# Shaping a minibinder for a SarA/SarZ/Rot-like regulator

The target is a transcriptional regulator SarA/SarZ/Rot-like helix-turn-helix domain-containing protein from Polynucleobacter.

Target sequence: MDKYFRYLAVLDKSNKKFNLSNDERLILDVVATAIHNGKVIYVKDIIKLNHIASQATLHKALSNLIDKNLLAYKADKADGRLKEVHLTKLAEKRYEELSEAIENAVKK

Starting binder: SKSIEEIVEEAKREFEDVLEKARSGELSPEEVLERAAEVLRKAGNPKSLKFKFVAIMEEVASQQ

The two are predicted to dock like this:
């Protein structure tokens, strides 16, 4: 448990730094996973995640992530009516830091 | 000797195994962390897997 608590301390500090709610954190993880699987993810895909929260709650969480500069909208090149959801450089930096923390926690 | 492609494919299969066992509770949070670190180290920290394992660790943390 010492290794897990070392990692958890880093994770909790990161989530507090960005004032991330649980729903915001889960949405961010869904977007990050989709993009690094080579997939485009849209606002409509995120608001359908009914196992996470209601559509109203998902819309609010997504809006908060945009306001925090962790996600950004982009008009789809093939269909301009669709809004793509992308990670910002700030969000990518968060994931790189947390990935490094995984390795660091087990080394010590 | 394994090719880079074989190493990455093995790491992807190991990711799915870790995810399944994390969700079922078969692995403790510390075991998930240790598996994540080892899979990432063996695969050379490919960006696609780094973010996936961060997501697993957040899922594990949220289950507490």
């Amino acid at each position: 448990m010492d290794k897990y608590f070392r990692y958890l301390a880093v994770l909790d500090k990161s989530n507090k730094k960005f004032n991330l709610s649980n729903d915001e954190r889960l949405i961010l993880d869904v977007v990050a996973t989709a993009i690094h699987n080579g997939k485009v993810i849209y606002v409509k895909d995120i608001i359908k995640l009914n196992h996470i929260a209601s559509q109203a709650t998902l819309h609010k969480a997504l809006s908060n992530l945009i306001d925090k500069n962790l996600l950004a909208y982009k008009a789809d090149k093939a269909d301009g009516r669709l809004k793509e959801v992308h990670l910002t450089k700030l969000a990518e930096k968060r994931y790189e830091e947390l990935s490094e923390a995984i390795e660091n926690a087990v080394k010590k | 000797s394994k090719s880079i492609e074989e190493i990455v494919e093995e790491a992807k299969r190991e990711f799915e195994d870790v995810l399944e066992k994390a969700r079922s509770g078969e692995l403790s949070p510390e075991e998930v962390l240790e598996r994540a670190a080892e899979v990432l180290r063996k695969a050379g920290n490919p960006k696609s897997l780094k973010f996936k394992f961060v997501a697993i660790m957040e899922e594990v943390a949220s289950q507490q």

Every structure and binding outcome here is predicted, and none is measured.

## The binder's second and third helices

Q: What happens when the starting binder takes the mutations E16S and A36K?

A: The step is computed to be strongly unfavorable, and the binder can no longer be placed reliably. Binder E16 has no lasting target contact, while A36 grazes target I102. A long, charged lysine near that hydrophobic residue is the likelier problem. The starting design remains the current lead.

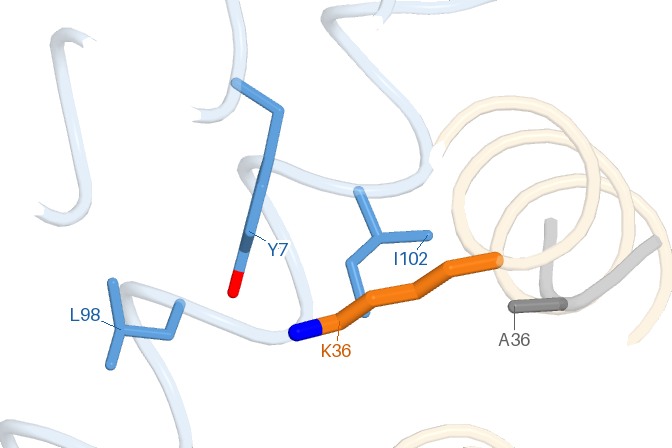
A36K, overlaid on the earlier pose near target Y7, L98 and I102, with the old side chain gray, the new one orange and target residues blue. Here and below, any dashes link polar atoms that lie close in one sampled model; the text goes by what most predictions agree on, which may be fewer bonds.

Q: How do F51W and V60M fare?

A: They are predicted to be very harmful. Tryptophan keeps the phenylalanine's packing against target H36, L87, E92 and Y95 and hydrogen-bonds to E96, while binder position 60 still only brushes target Y4. Binder E58 loses its hydrogen bond to target N15, but these changes hardly explain so large a drop.

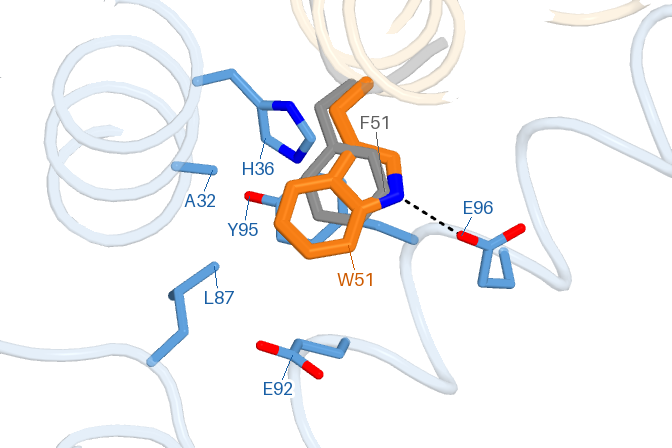
F51W among target A32, H36, L87, E92, Y95 and E96.

Q: What about S48T with F53A?

A: This pair is computed to be favorable and gives the new lead. Binder T48 rests against target H36 as serine does, and position 53 stays at the fringe of target I102. Binder F51 gains target A32 and loses E96, so the helix may settle differently, though the source of the benefit is unclear.

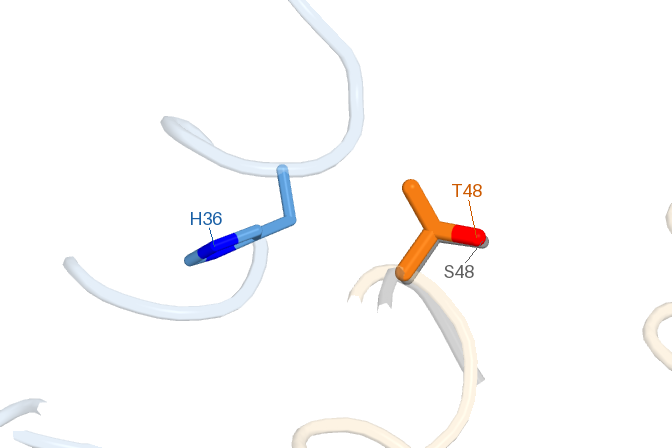
S48T beside target H36.

Q: What follows from F51T and E58S?

A: The step is predicted to be helpful, and both mutations carry forward. Threonine gives up the ring's contact with target L87 but reaches T33 and hydrogen-bonds to H36. Serine stays against target R25, losing glutamate's salt bridges to R25 and R94 but removing a negative charge beside target D29. The new hydrogen bond, the relief of repulsion or both may account for the gain.

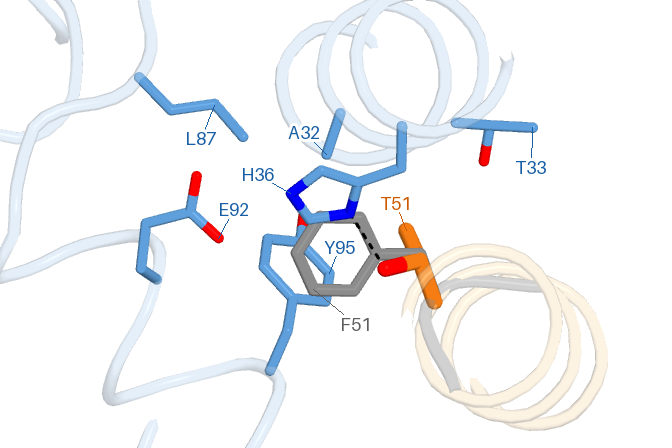
F51T with target A32, T33, H36, L87 and Y95.

## Around target Y95, L98 and I102

Q: How does the current lead respond to K50Y and V54P?

A: The result is computed to be strongly unfavorable, with no dependable binding arrangement. In the lead, binder K50 forms a salt bridge with target E96, and binder V54 nestles against target Y95, L98 and S99. Proline cannot donate a backbone hydrogen bond and probably distorts the third helix.

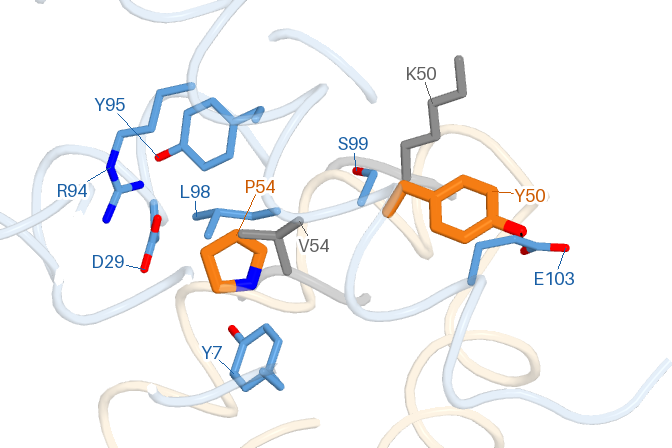
V54P and K50Y near target Y95, L98, S99 and E103.

Q: And L33W with V54F?

A: These are predicted to be very harmful, leaving the binder's placement uncertain. Binder L33 normally fits among target K3, Y7, I102 and V106, and binder V54 against target Y95 and L98. Both replacements are hydrophobic, so excess bulk at either site is a plausible cause.

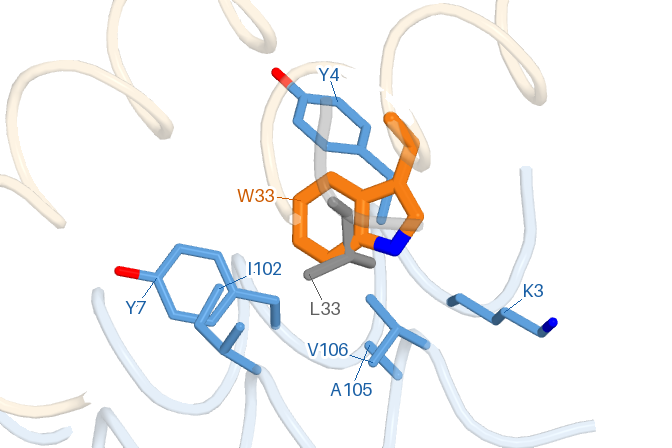
L33W among target K3, Y4, Y7, I102 and V106.

Q: What do E34A and V54L do?

A: They are computed to be highly unfavorable. Leucine keeps valine's partners and adds target I102, but alanine drops the salt bridge to target K3. Binder E30 also loses hydrogen bonds to the backbone of target D2 and K3. Extra packing apparently cannot offset a looser hold on the target's N-terminus, which either mutation could cause.

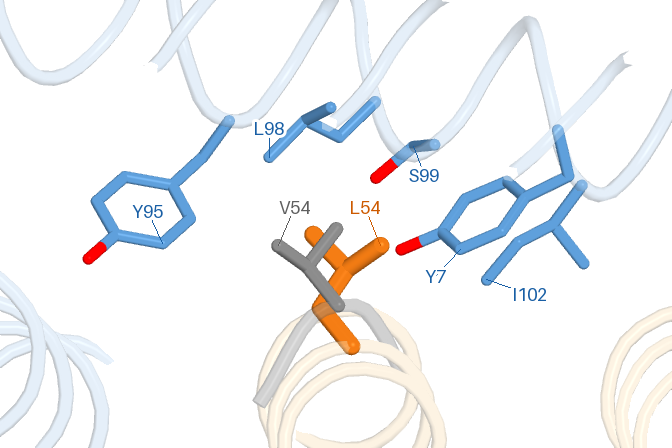
V54L with target Y7, Y95, L98, S99 and I102.

Q: Where do L40F and K52Y take the design?

A: The pair is predicted to be harmful. Phenylalanine turns a glancing contact with target I102 and E103 into packing, while position 52 still only skims target T33. The cost may lie elsewhere: binder E30, T48 and K50 lose polar links to target Y4, N37 and E96, respectively.

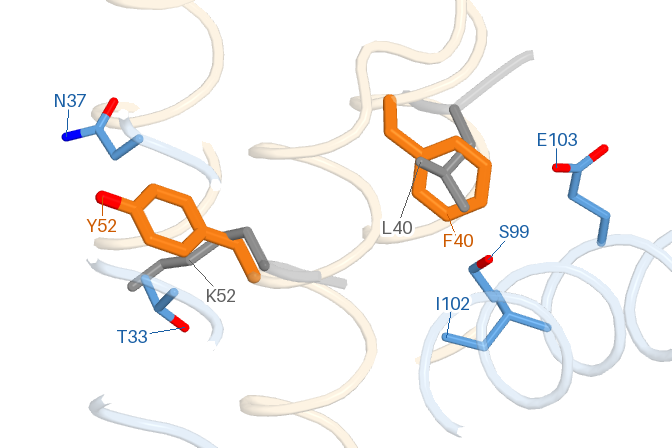
L40F and K52Y with target T33, N37, I102 and E103.

## Near the target's acidic residues

Q: What is the effect of A11G and A55V?

A: The step is computed to be favorable and becomes the current lead. Binder position 11 makes no persistent target contact either way. Valine, like alanine, lies against target D29 and may fill that space better, although neither mutation is tested alone. Meanwhile, binder T51 lets go of target T33 and Y95.

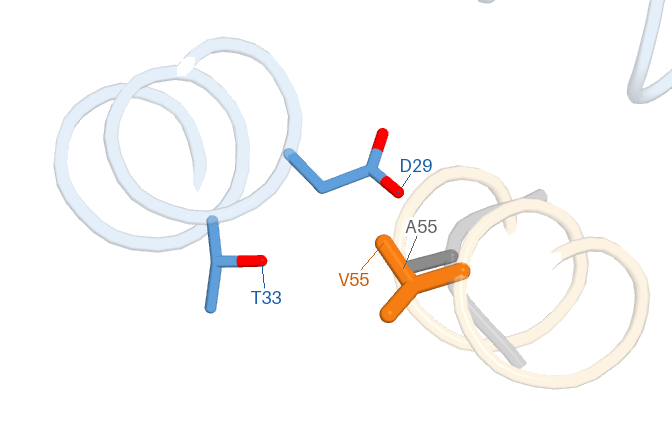
A55V beside target D29 and T33.

Q: How about N45K and K50H?

A: They are predicted to be harmless but bring no gain, so the lead stands. Lysine loses asparagine's hydrogen bond to target E103, and histidine trades the salt bridge with target E96 for a hydrogen bond to S99. These polar links seem replaceable.

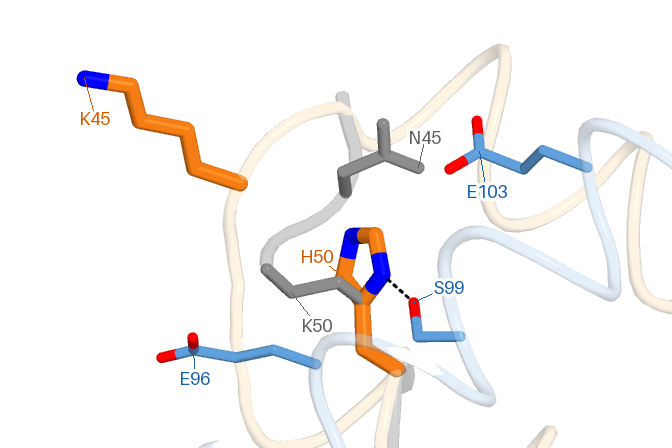
K50H and N45K with target E96, S99 and E103.

## The target's N-terminal helix and its neighbors

Q: What comes of L33E with A61V?

A: The combination is predicted to be very harmful, and no trustworthy complex emerges. Glutamate puts a charge where leucine meets target Y7, I102 and V106, and burying an unpaired charge is costly. That seems a likelier cause than the change at binder A61, which only brushes target Y4, L8 and L11.

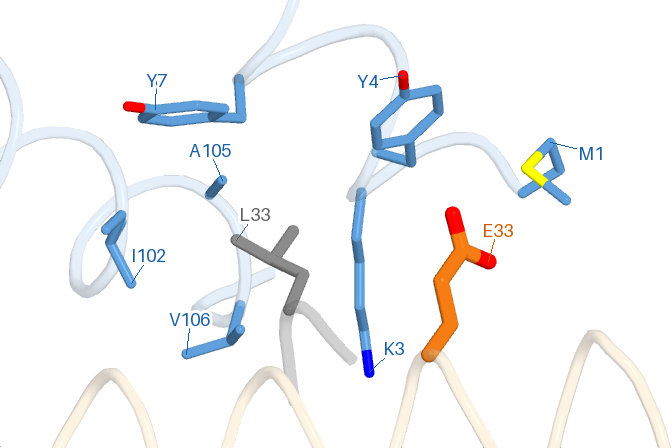
L33E, overlaid on the earlier pose near target K3, Y7, I102 and V106.

Q: What if the mutations are A53I and M57I?

A: The outcome is computed to be strongly unfavorable. Binder I53 now presses on target I102, while binder I57 keeps target Y7 and I102 but loses methionine's contact with Y4. Binder E30 sheds hydrogen bonds to the backbone of target K3 and Y4. Stiff, branched side chains may seat this region poorly.

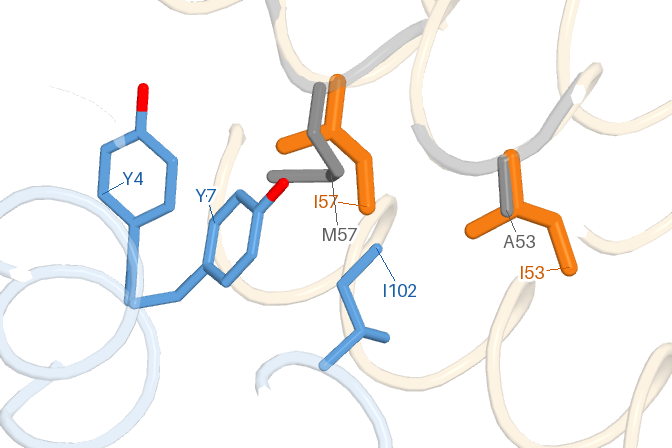
M57I and A53I with target Y4, Y7 and I102.

Q: How do K50S and A61W compare with the lead?

A: They are computed to be about neutral and are not kept. Serine forfeits the salt bridge to target E96, while tryptophan lies against target L8, L11 and R25, reaching well beyond alanine. A loss and a gain may cancel, or neither may matter much.

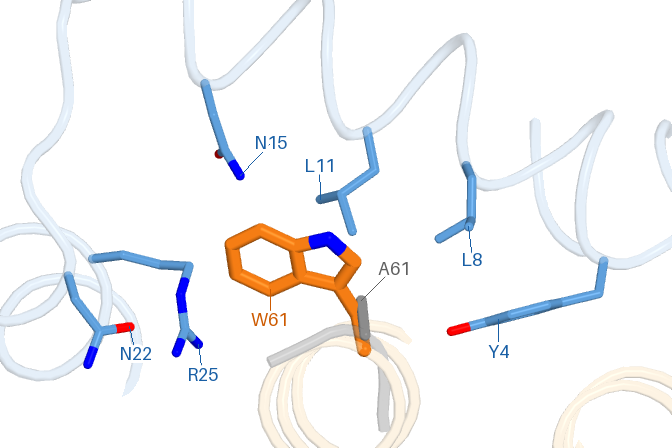
A61W near target L8, L11, N15 and R25.

Q: What happens with V54D and S62E?

A: This step is predicted to be very harmful, with no reliable docking. Binder S62 only grazes target N22 and R25, so suspicion falls on position 54. Aspartate suits helices poorly and brings a charge to where valine covers target Y95 and L98.

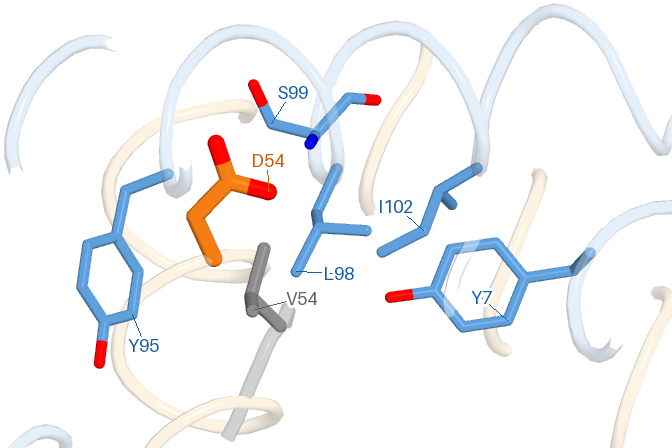
V54D, overlaid on the earlier pose among target Y95, L98, S99 and I102.

Q: What about T51F and A53F, which restore two starting residues?

A: They are computed to be highly unfavorable. Binder F51 gains target Y95 but loses threonine's hydrogen bond to H36, and binder F53 leans on target I102. Binder E30 loses hydrogen bonds to the backbone of target D2 and K3, suggesting that added bulk shifts the binder's seating.

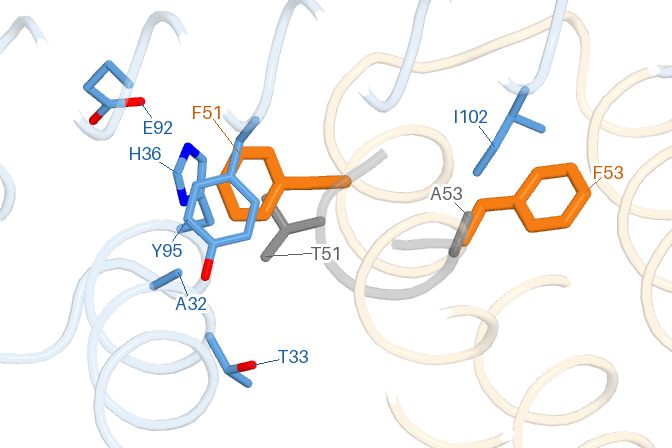
T51F and A53F with target A32, H36, Y95 and I102.

Q: What do E30N and L33V change?

A: They are predicted to be harmless, with no advantage, and the lead stays. Asparagine keeps glutamate's hydrogen bonds to the backbone of target M1 through Y4, so a charge seems unnecessary there. Valine gives up leucine's partners and touches target Y4 instead, suggesting that a smaller hydrophobic residue is tolerated.

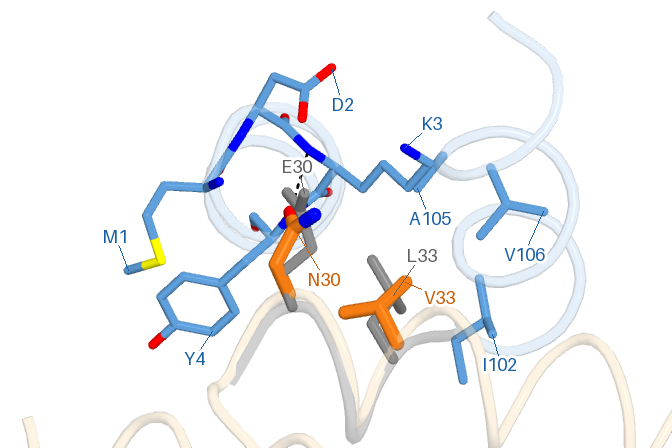
E30N and L33V with target M1 through Y4, I102 and V106.

## What this target wants

The best design carries A11G, S48T, F51T, F53A, A55V and E58S, a set computed to be strongly favorable relative to the start.

Final binder: SKSIEEIVEEGKREFEDVLEKARSGELSPEEVLERAAEVLRKAGNPKTLKTKAVVIMSEVASQQ

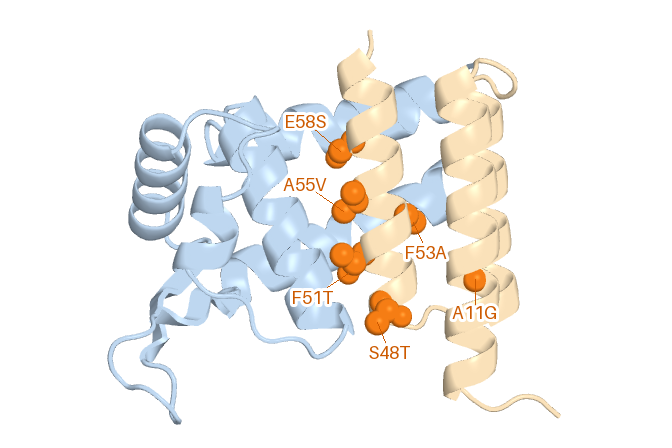
The final complex, with the target pale blue, the binder pale orange and side chains that differ from the start as orange spheres.

The predictions favor a hydrogen-bonding side chain at binder position 30, glutamate or asparagine, against the target's N-terminal backbone. Several unfavorable steps erode that connection. They also favor moderately sized hydrophobic residues: binder L33 and M57 against target Y7 and I102, and binder V54 against target Y95 and L98. Every step that replaces V54 fares much worse, though always alongside a second mutation.

Elsewhere on the binder's third helix, the preference is for compact residues: threonine at 51 by target H36, alanine at 53 near target I102, valine at 55 on target D29 and serine at 58 by target R25. Binder positions 45, 50 and 61 appear more forgiving.

The predictions argue against acidic or aromatic residues at binder positions 33 and 54, proline at 54, lysine at 36, and bulk at 51 and 53. Because the mutations come in pairs, each of these assignments remains an inference.